Interviewer: The starting design is a nanobody against the bacterial ribosomal silencing factor RsfS.

Target sequence: MTRTKTETTPAPEPLLREEALARFAAAQVADNKGEDVVVLDVRGRSSVADFFVIGQGRSTRHVQGMVDKIQQALEARGARCLGVEGEAEGQWVLLDYDEVVVHLFYEPVRRFYDLEGLWREAPRLDLGTPGGAAAGD

Starting nanobody: QVQLVESGGGLVQVGGSLRLSCVVSGSFFSIATMGWYRQAPGKRREMVADIRRDGTAKYAGSVKGRFTISRDNAKKTSYLQMNNVKPEDTGVYYCRLELFIDYWGQGTQVTVSS

Here is the predicted structure of the unmutated complex.
Amino acid sequence: MTRTKTETTPAPEPLLREEALARFAAAQVADNKGEDVVVLDVRGRSSVADFFVIGQGRSTRHVQGMVDKIQQALEARGARCLGVEGEAEGQWVLLDYDEVVVHLFYEPVRRFYDLEGLWREAPRLDLGTPGGAAAGD
Amino acid sequence: QVQLVESGGGLVQVGGSLRLSCVVSGSFFSIATMGWYRQAPGKRREMVADIRRDGTAKYAGSVKGRFTISRDNAKKTSYLQMNNVKPEDTGVYYCRLELFIDYWGQGTQVTVSS
């Protein structure tokens, strides 16, 4: 990963990386009415990313509607989107921020794939709600 | 549905070259890490090489300098160029698409003869 800060002078507005970026992405999903938002710490477990941010929308159109808003918010904090997959269908959309991958699901599709079950050994980040932010299925 | 189809395997003489291809159908190729694994008779499947979406490649020590992994995202294809092959390179070679869910091809046989 490329550092975005200079070596001698900290930026007045720090660029988000790694865990902080994952937490901010999760907040953006929630701010756009995404539901059951969780962040999985997959460092040492996945070759694709360090964190998965997982959330859902009530419809495929809701999922599609979140994509641009989340991208704009993350870009404003210095995150570069390397790619978006699945947006045309809105069933399972991926936003690739290198060390952070954002998964936006239409709710029934989330239940079908059970990505959290596949990664159940990965720690979940506490998103500021006592008892964890992940909704139980 | 994601499917992986390997090709290019076969018989090759010691010191020779062979190029394996893996064509991927379905979504998510551009984000995935693509890998090549191999399994010799009586041995565990082992990593040979992988290549991340940004092109960064890793190799098993036994193949460094002889094998090259590459990818073509437009064609949704991963390649393994095998040069200066040795008898210990004999085995079934599997393509792996590593995502949040792993996908494997059915494998292609490579046999190195003296």

With residues numbered sequentially along each chain, not by an antibody scheme, how does it sit?

Designer: The structures and binding effects all come from computation, and none has been measured. In the nanobody's CDR1, Phe28 and Ile31 lie across target strands bearing Glu85, Trp92, Leu94 and Asp96, while binder Ser30 hydrogen-bonds to that glutamate. Binder Thr33 and Glu98 hydrogen-bond to Ser47 in a target loop. Arg53, from CDR2, forms salt bridges with target Asp96 and Asp98. From CDR3, Phe100 settles among target Val48, Phe52, Trp92, Leu94, Val101, His103 and Leu115, and binder Ile101 rests against target Tyr113 and Leu118.

Interviewer: Does the T33D + E98D + F100W variant enhance binding?

Designer: No, it is predicted to reduce binding. It has no reliable pose, so its new contacts are unknown. The aspartates may disturb the hydrogen bonds to target Ser47, and tryptophan may crowd the site that holds binder Phe100.

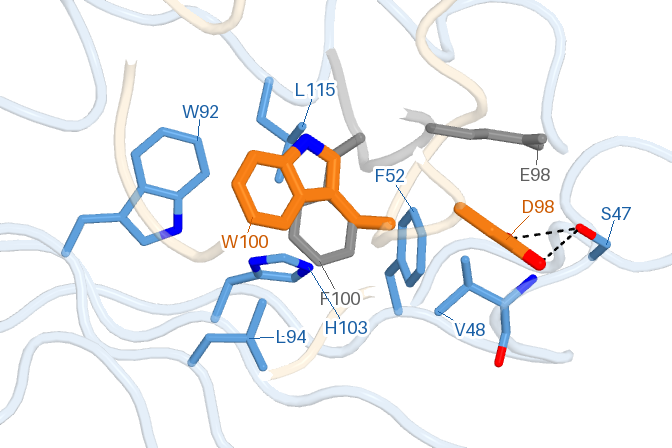
F100W + E98D near target Ser47, Phe52 and Trp92, with old side chains gray, new ones orange and target residues blue. Each close-up shows one of several predicted models, with close polar atoms joined by dashes; the discussion ignores those that don't recur across predictions.

Interviewer: Does E98S + F100Y render the binder less effective?

Designer: Yes, less effective in the prediction, with uncertain placement. Serine may be too short to reach target Ser47 as glutamate does, while tyrosine brings a hydroxyl to largely nonpolar surroundings.

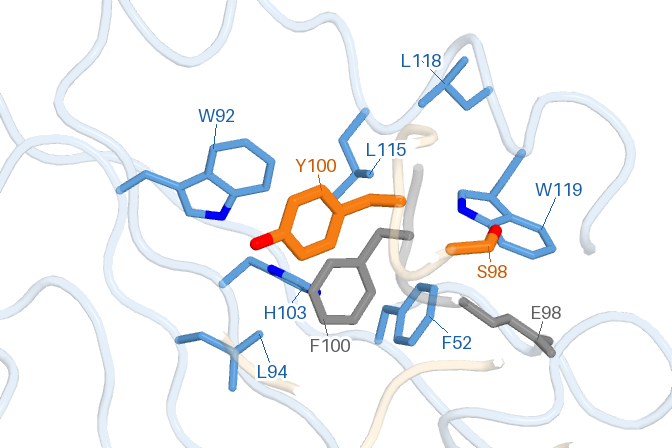
F100Y + E98S with target Phe52, Trp92, His103 and Trp119.

Interviewer: Assess whether F28I + S30N damages binding.

Designer: It does; predicted binding suffers, and the starting design remains the current lead. Without a dependable pose, I can only suggest that isoleucine fits target Trp92 and Leu94 less well than a flat ring, or that asparagine misplaces the hydrogen bond to target Glu85.

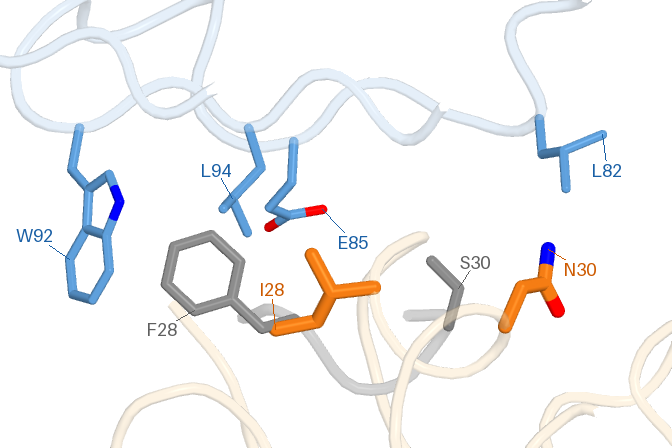
F28I + S30N beside target Glu85, Trp92 and Leu94.

Interviewer: Does D54N + A57T + L99V enhance binding?

Designer: Yes, it enhances predicted binding and becomes the current lead. Binder positions 54 and 57 have no lasting target contact before or after. Binder Leu99 grazes target Val48 and Trp119, and valine also brushes target Ser46 and Phe52. Elsewhere, binder Thr33 and Arg52 now press against target Ser47, while binder Phe100 loses touch with target Val48 and Val101. The loops may be settling differently, but the contacts don't show which mutation helps.

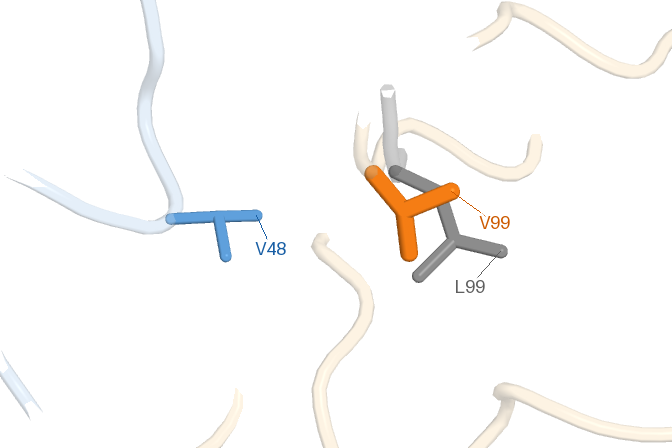
L99V next to target Val48.

Interviewer: Does I31L + R53S make that new lead less effective?

Designer: Yes, it is predicted to be far less effective, and its position is unresolved. In the lead, Arg53 pairs with target Asp96 and hydrogen-bonds to the backbone of target Val48 and Asp98. Serine lacks that charge and reach, a likely cost. Leucine may also disturb the fit of binder Ile31 against target Val48, Leu94 and Asp96.

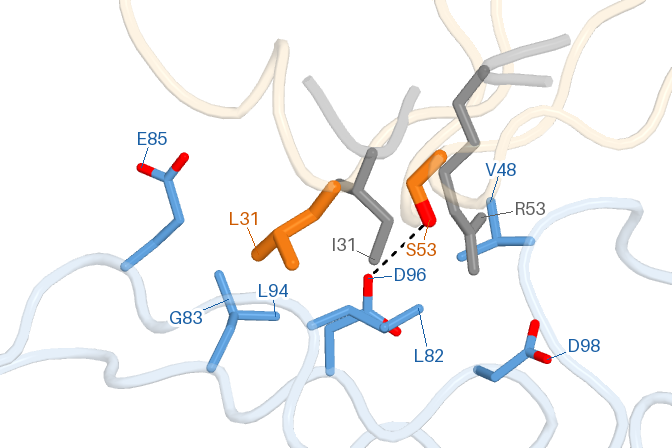
I31L + R53S with target Val48, Leu94, Asp96 and Asp98.

Interviewer: Assess whether F28L + R52K damages binding.

Designer: It does; modelled binding suffers. Leucine removes the ring lying against target Glu85 and Trp92, and lysine replaces the broader-tipped arginine beside target Ser47. Either could loosen the fit, though no clear pose emerges to confirm it.

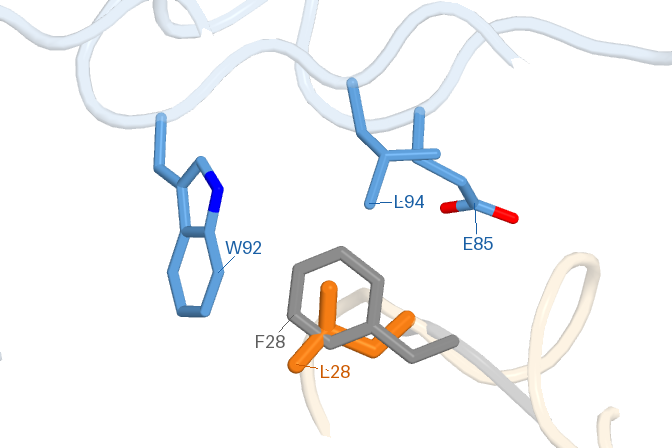
F28L beside target Glu85, Trp92 and Leu94.

Interviewer: Does F28V + T33N enhance binding?

Designer: No, it greatly reduces predicted binding, and the new contacts can't be assigned. Valine probably covers less of target Trp92 than phenylalanine does. Asparagine can still hydrogen-bond, but may not reproduce threonine's combination of bonding and close packing at target Ser47.

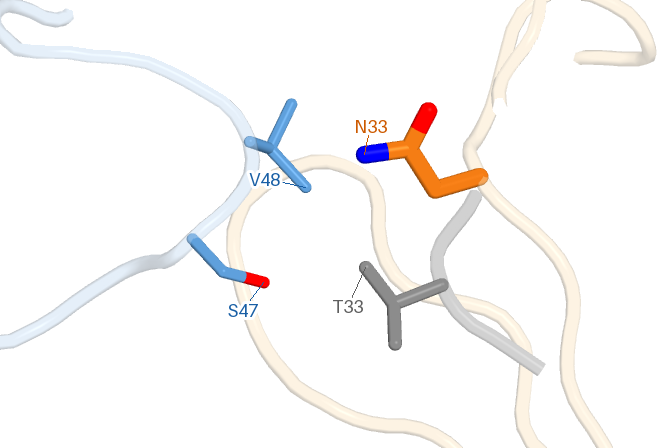
T33N near target Ser47 and Val48.

Interviewer: Does R53V + F100I + I101L render the binder less effective?

Designer: Yes, far less effective by the computation, with no settled pose. Valine cannot keep the salt bridge to target Asp96. The CDR3 mutations stay hydrophobic but change shape, possibly upsetting the fit of position 100 against target Phe52 and Trp92, and of position 101 against target Tyr113 and Leu118.

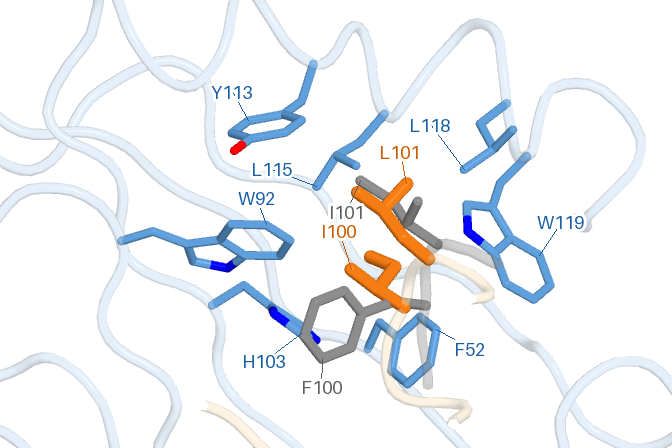
F100I + I101L among target Phe52, Trp92, Tyr113 and Leu118.

Interviewer: Assess whether S27R + F28A + Y103R damages binding.

Designer: It does; expected binding suffers badly. Binder Ser27 and Tyr103 have no stable target contacts in the lead, so losing the ring against target Glu85 and Trp92 is the readiest explanation. The placement is unreliable, however, and the arginines could contribute.

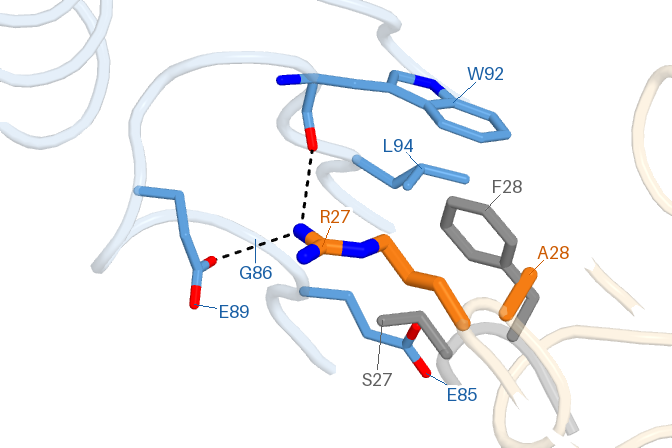
S27R + F28A near target Glu85, Glu89 and Trp92.

Interviewer: Does I31L + R52W enhance binding?

Designer: No, it reduces computed binding and leaves the pose in doubt. Leucine moves a side-chain branch beside target Leu94 and Asp96, while tryptophan puts a rigid ring system where flexible arginine meets target Ser47. Either might fit poorly.

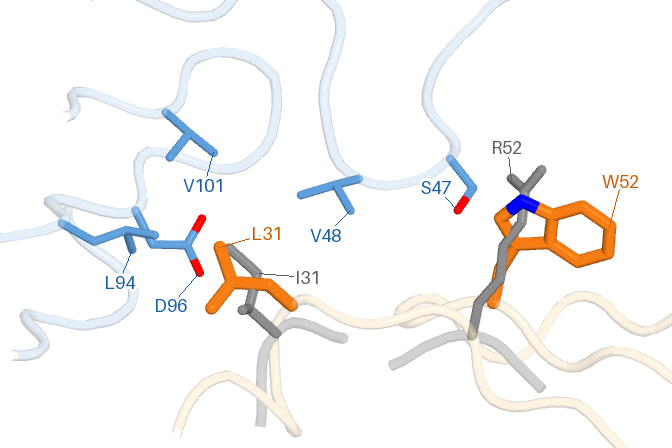
I31L + R52W with target Ser47, Val48, Leu94 and Asp96.

Interviewer: Is the binder less effective with S27T + F28L + I31L?

Designer: Yes, it is predicted to be less effective. Binder Ser27 has no steady contact to lose, but the leucines reshape the surface facing target Glu85, Trp92 and Leu94. There is no trustworthy pose, so I only tentatively infer that hydrophobicity alone isn't enough here.

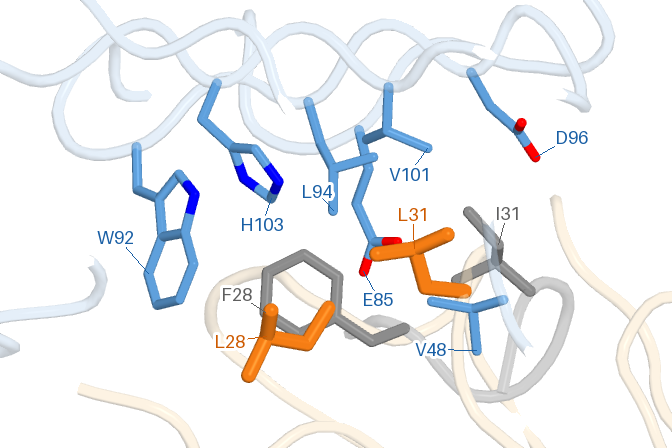
I31L + F28L beside target Glu85, Trp92, Leu94 and Asp96.

Interviewer: Assess whether I31L + T33D + Y103F damages binding.

Designer: It does; predicted binding suffers, and the geometry is uncertain. Aspartate introduces a charge where threonine sits snugly against target Ser47, which could be costly to bury. I31L again alters a packing residue, while Y103F changes one without a persistent target contact.

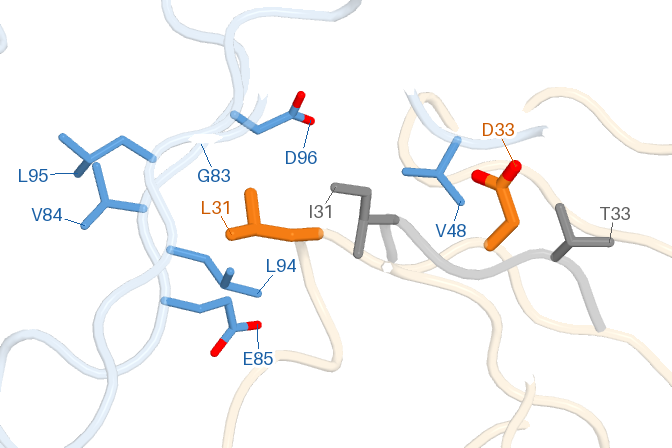
I31L + T33D near target Val48, Glu85, Leu94 and Asp96.

Interviewer: Does E98L + F100Q enhance binding?

Designer: No, it sharply reduces modelled binding. No firm pose results, but the chemistry looks mismatched at both sites. Leucine's side chain cannot hydrogen-bond to target Ser47, and glutamine offers a polar amide to target Phe52, Trp92 and Leu115.

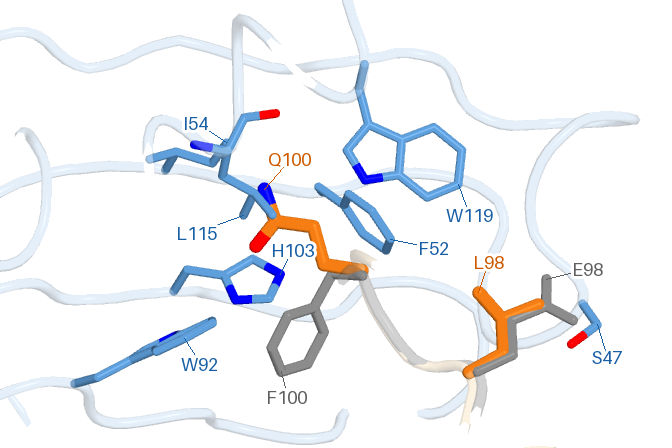
F100Q + E98L laid onto the earlier design's pose, with target Ser47, Phe52, Trp92 and Leu115.

Interviewer: Does T56S + F100L render the binder less effective?

Designer: No, it is predicted to be far more effective, and it becomes the current lead. Binder position 56 has no steady contact either way. Leu100 keeps phenylalanine's contacts with target Phe52, Trp92, His103 and Leu115, and its backbone hydrogen bond to target Trp119. It gives up target Leu94 but now nestles against target Ile54, Phe105 and Trp119.

The backbones of binder Phe28 and Ser30 also gain hydrogen bonds to target Glu85, and binder Arg52 gains one to the backbone of target Ser47. Leucine's shape may let the whole nanobody seat better, although its effect isn't separated from T56S. Smaller size may not suffice, since the earlier variant with isoleucine here fares badly, albeit with other mutations.

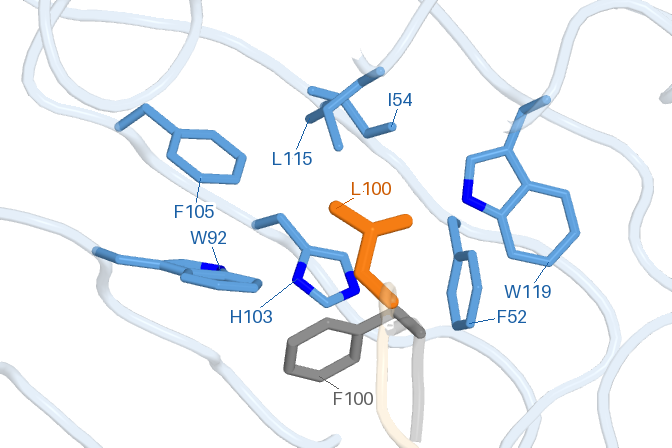
F100L among target Phe52, Ile54, Trp92, Phe105 and Trp119.

Interviewer: Assess whether S27Q + R53G + E98A damages this lead's binding.

Designer: It does; predicted binding suffers greatly. Gly53 loses arginine's salt bridge to target Asp96 and its bonds to the target backbone. Ala98 only skims target Ser47 and Val48, whereas glutamate hydrogen-bonds to target Ser46 and Ser47. Binder Gln27 stays as peripheral as serine. Binder Arg52 gains a bond to the backbone of target Val48, apparently too little to compensate.

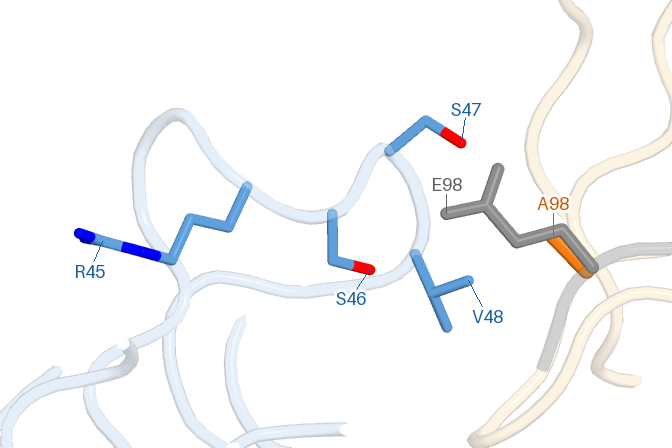
E98A beside target Arg45, Ser46, Ser47 and Val48.

Interviewer: Does I31L + E98I enhance binding?

Designer: No, it greatly reduces expected binding. Binder Leu31 retains contact with target Glu85, Leu94 and Asp96, and adds Gly83. Binder Ile98 still touches target Val48 but loses the hydrogen bonds to target Ser46 and Ser47. That loss seems the likelier cause, though I31L may share the blame.

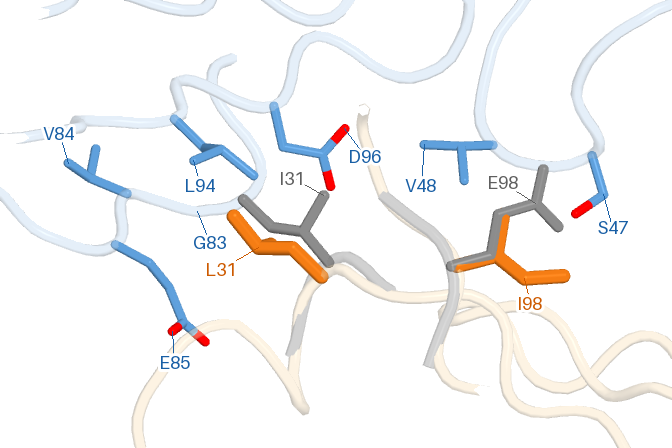
I31L + E98I with target Ser47, Val48, Gly83 and Leu94.

Interviewer: Does S27G + F28A render the binder less effective?

Designer: Yes, less effective in the prediction. Binder Phe28 lies against target Trp92 and Leu94, with its backbone bonded to target Glu85, whereas alanine merely grazes that glutamate. Glycine loses a faint contact with target Gly86 and may loosen CDR1. Binder Ile101 gains contact with target Leu115, seemingly without making up the difference.

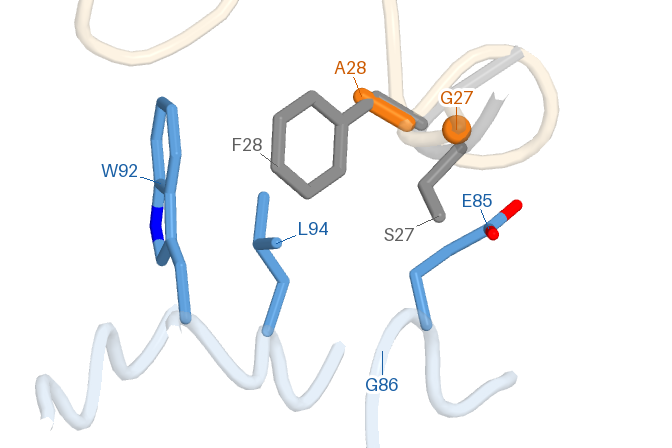
F28A + S27G near target Glu85, Gly86, Trp92 and Leu94.

Interviewer: Which design comes out best overall?

Designer: The one carrying D54N + T56S + A57T + L99V + F100L. It is predicted to bind far better than the start, and its interface is modelled with confidence.

Final sequence: QVQLVESGGGLVQVGGSLRLSCVVSGSFFSIATMGWYRQAPGKRREMVADIRRNGSTKYAGSVKGRFTISRDNAKKTSYLQMNNVKPEDTGVYYCRLEVLIDYWGQGTQVTVSS

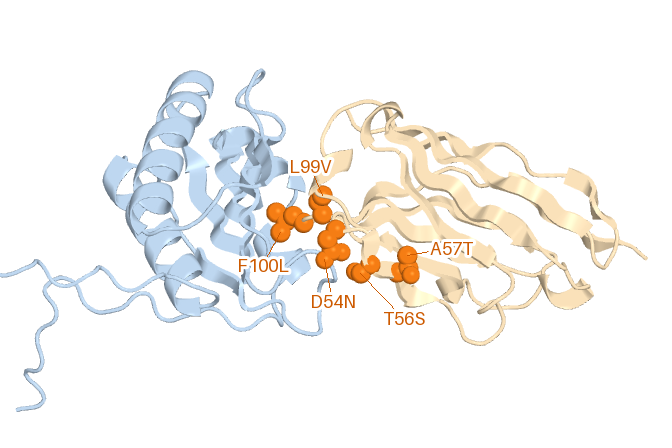
The whole final complex, with the target pale blue, the binder pale orange and side chains that differ from the start as orange spheres.

Interviewer: What does this target want from a binder?

Designer: The predictions favor well-fitted hydrophobic packing flanked by polar anchors. For packing, they favor leucine at binder position 100, in the pocket around target Phe52, Ile54, Trp92 and Phe105. Beside it, binder Val99 meets target Leu94, and binder Ile101 meets target Trp92, Tyr113 and Leu118. In CDR1, an aromatic Phe28 and a branched Ile31 cover the target strands.

For anchors, they favor a long, positive Arg53 on the binder facing target Asp96, and a binder Glu98 that can reach target Ser46 and Ser47. Binder Thr33 and Arg52 add hydrogen bonds to that loop, and the small binder Ser30 bonds to target Glu85.

They disfavor variants that shorten those anchors or make them nonpolar, remove the ring at 28, put leucine at 31, or place a bulkier or polar residue at 100. Every variant combines mutations, so each preference for a single position remains an inference.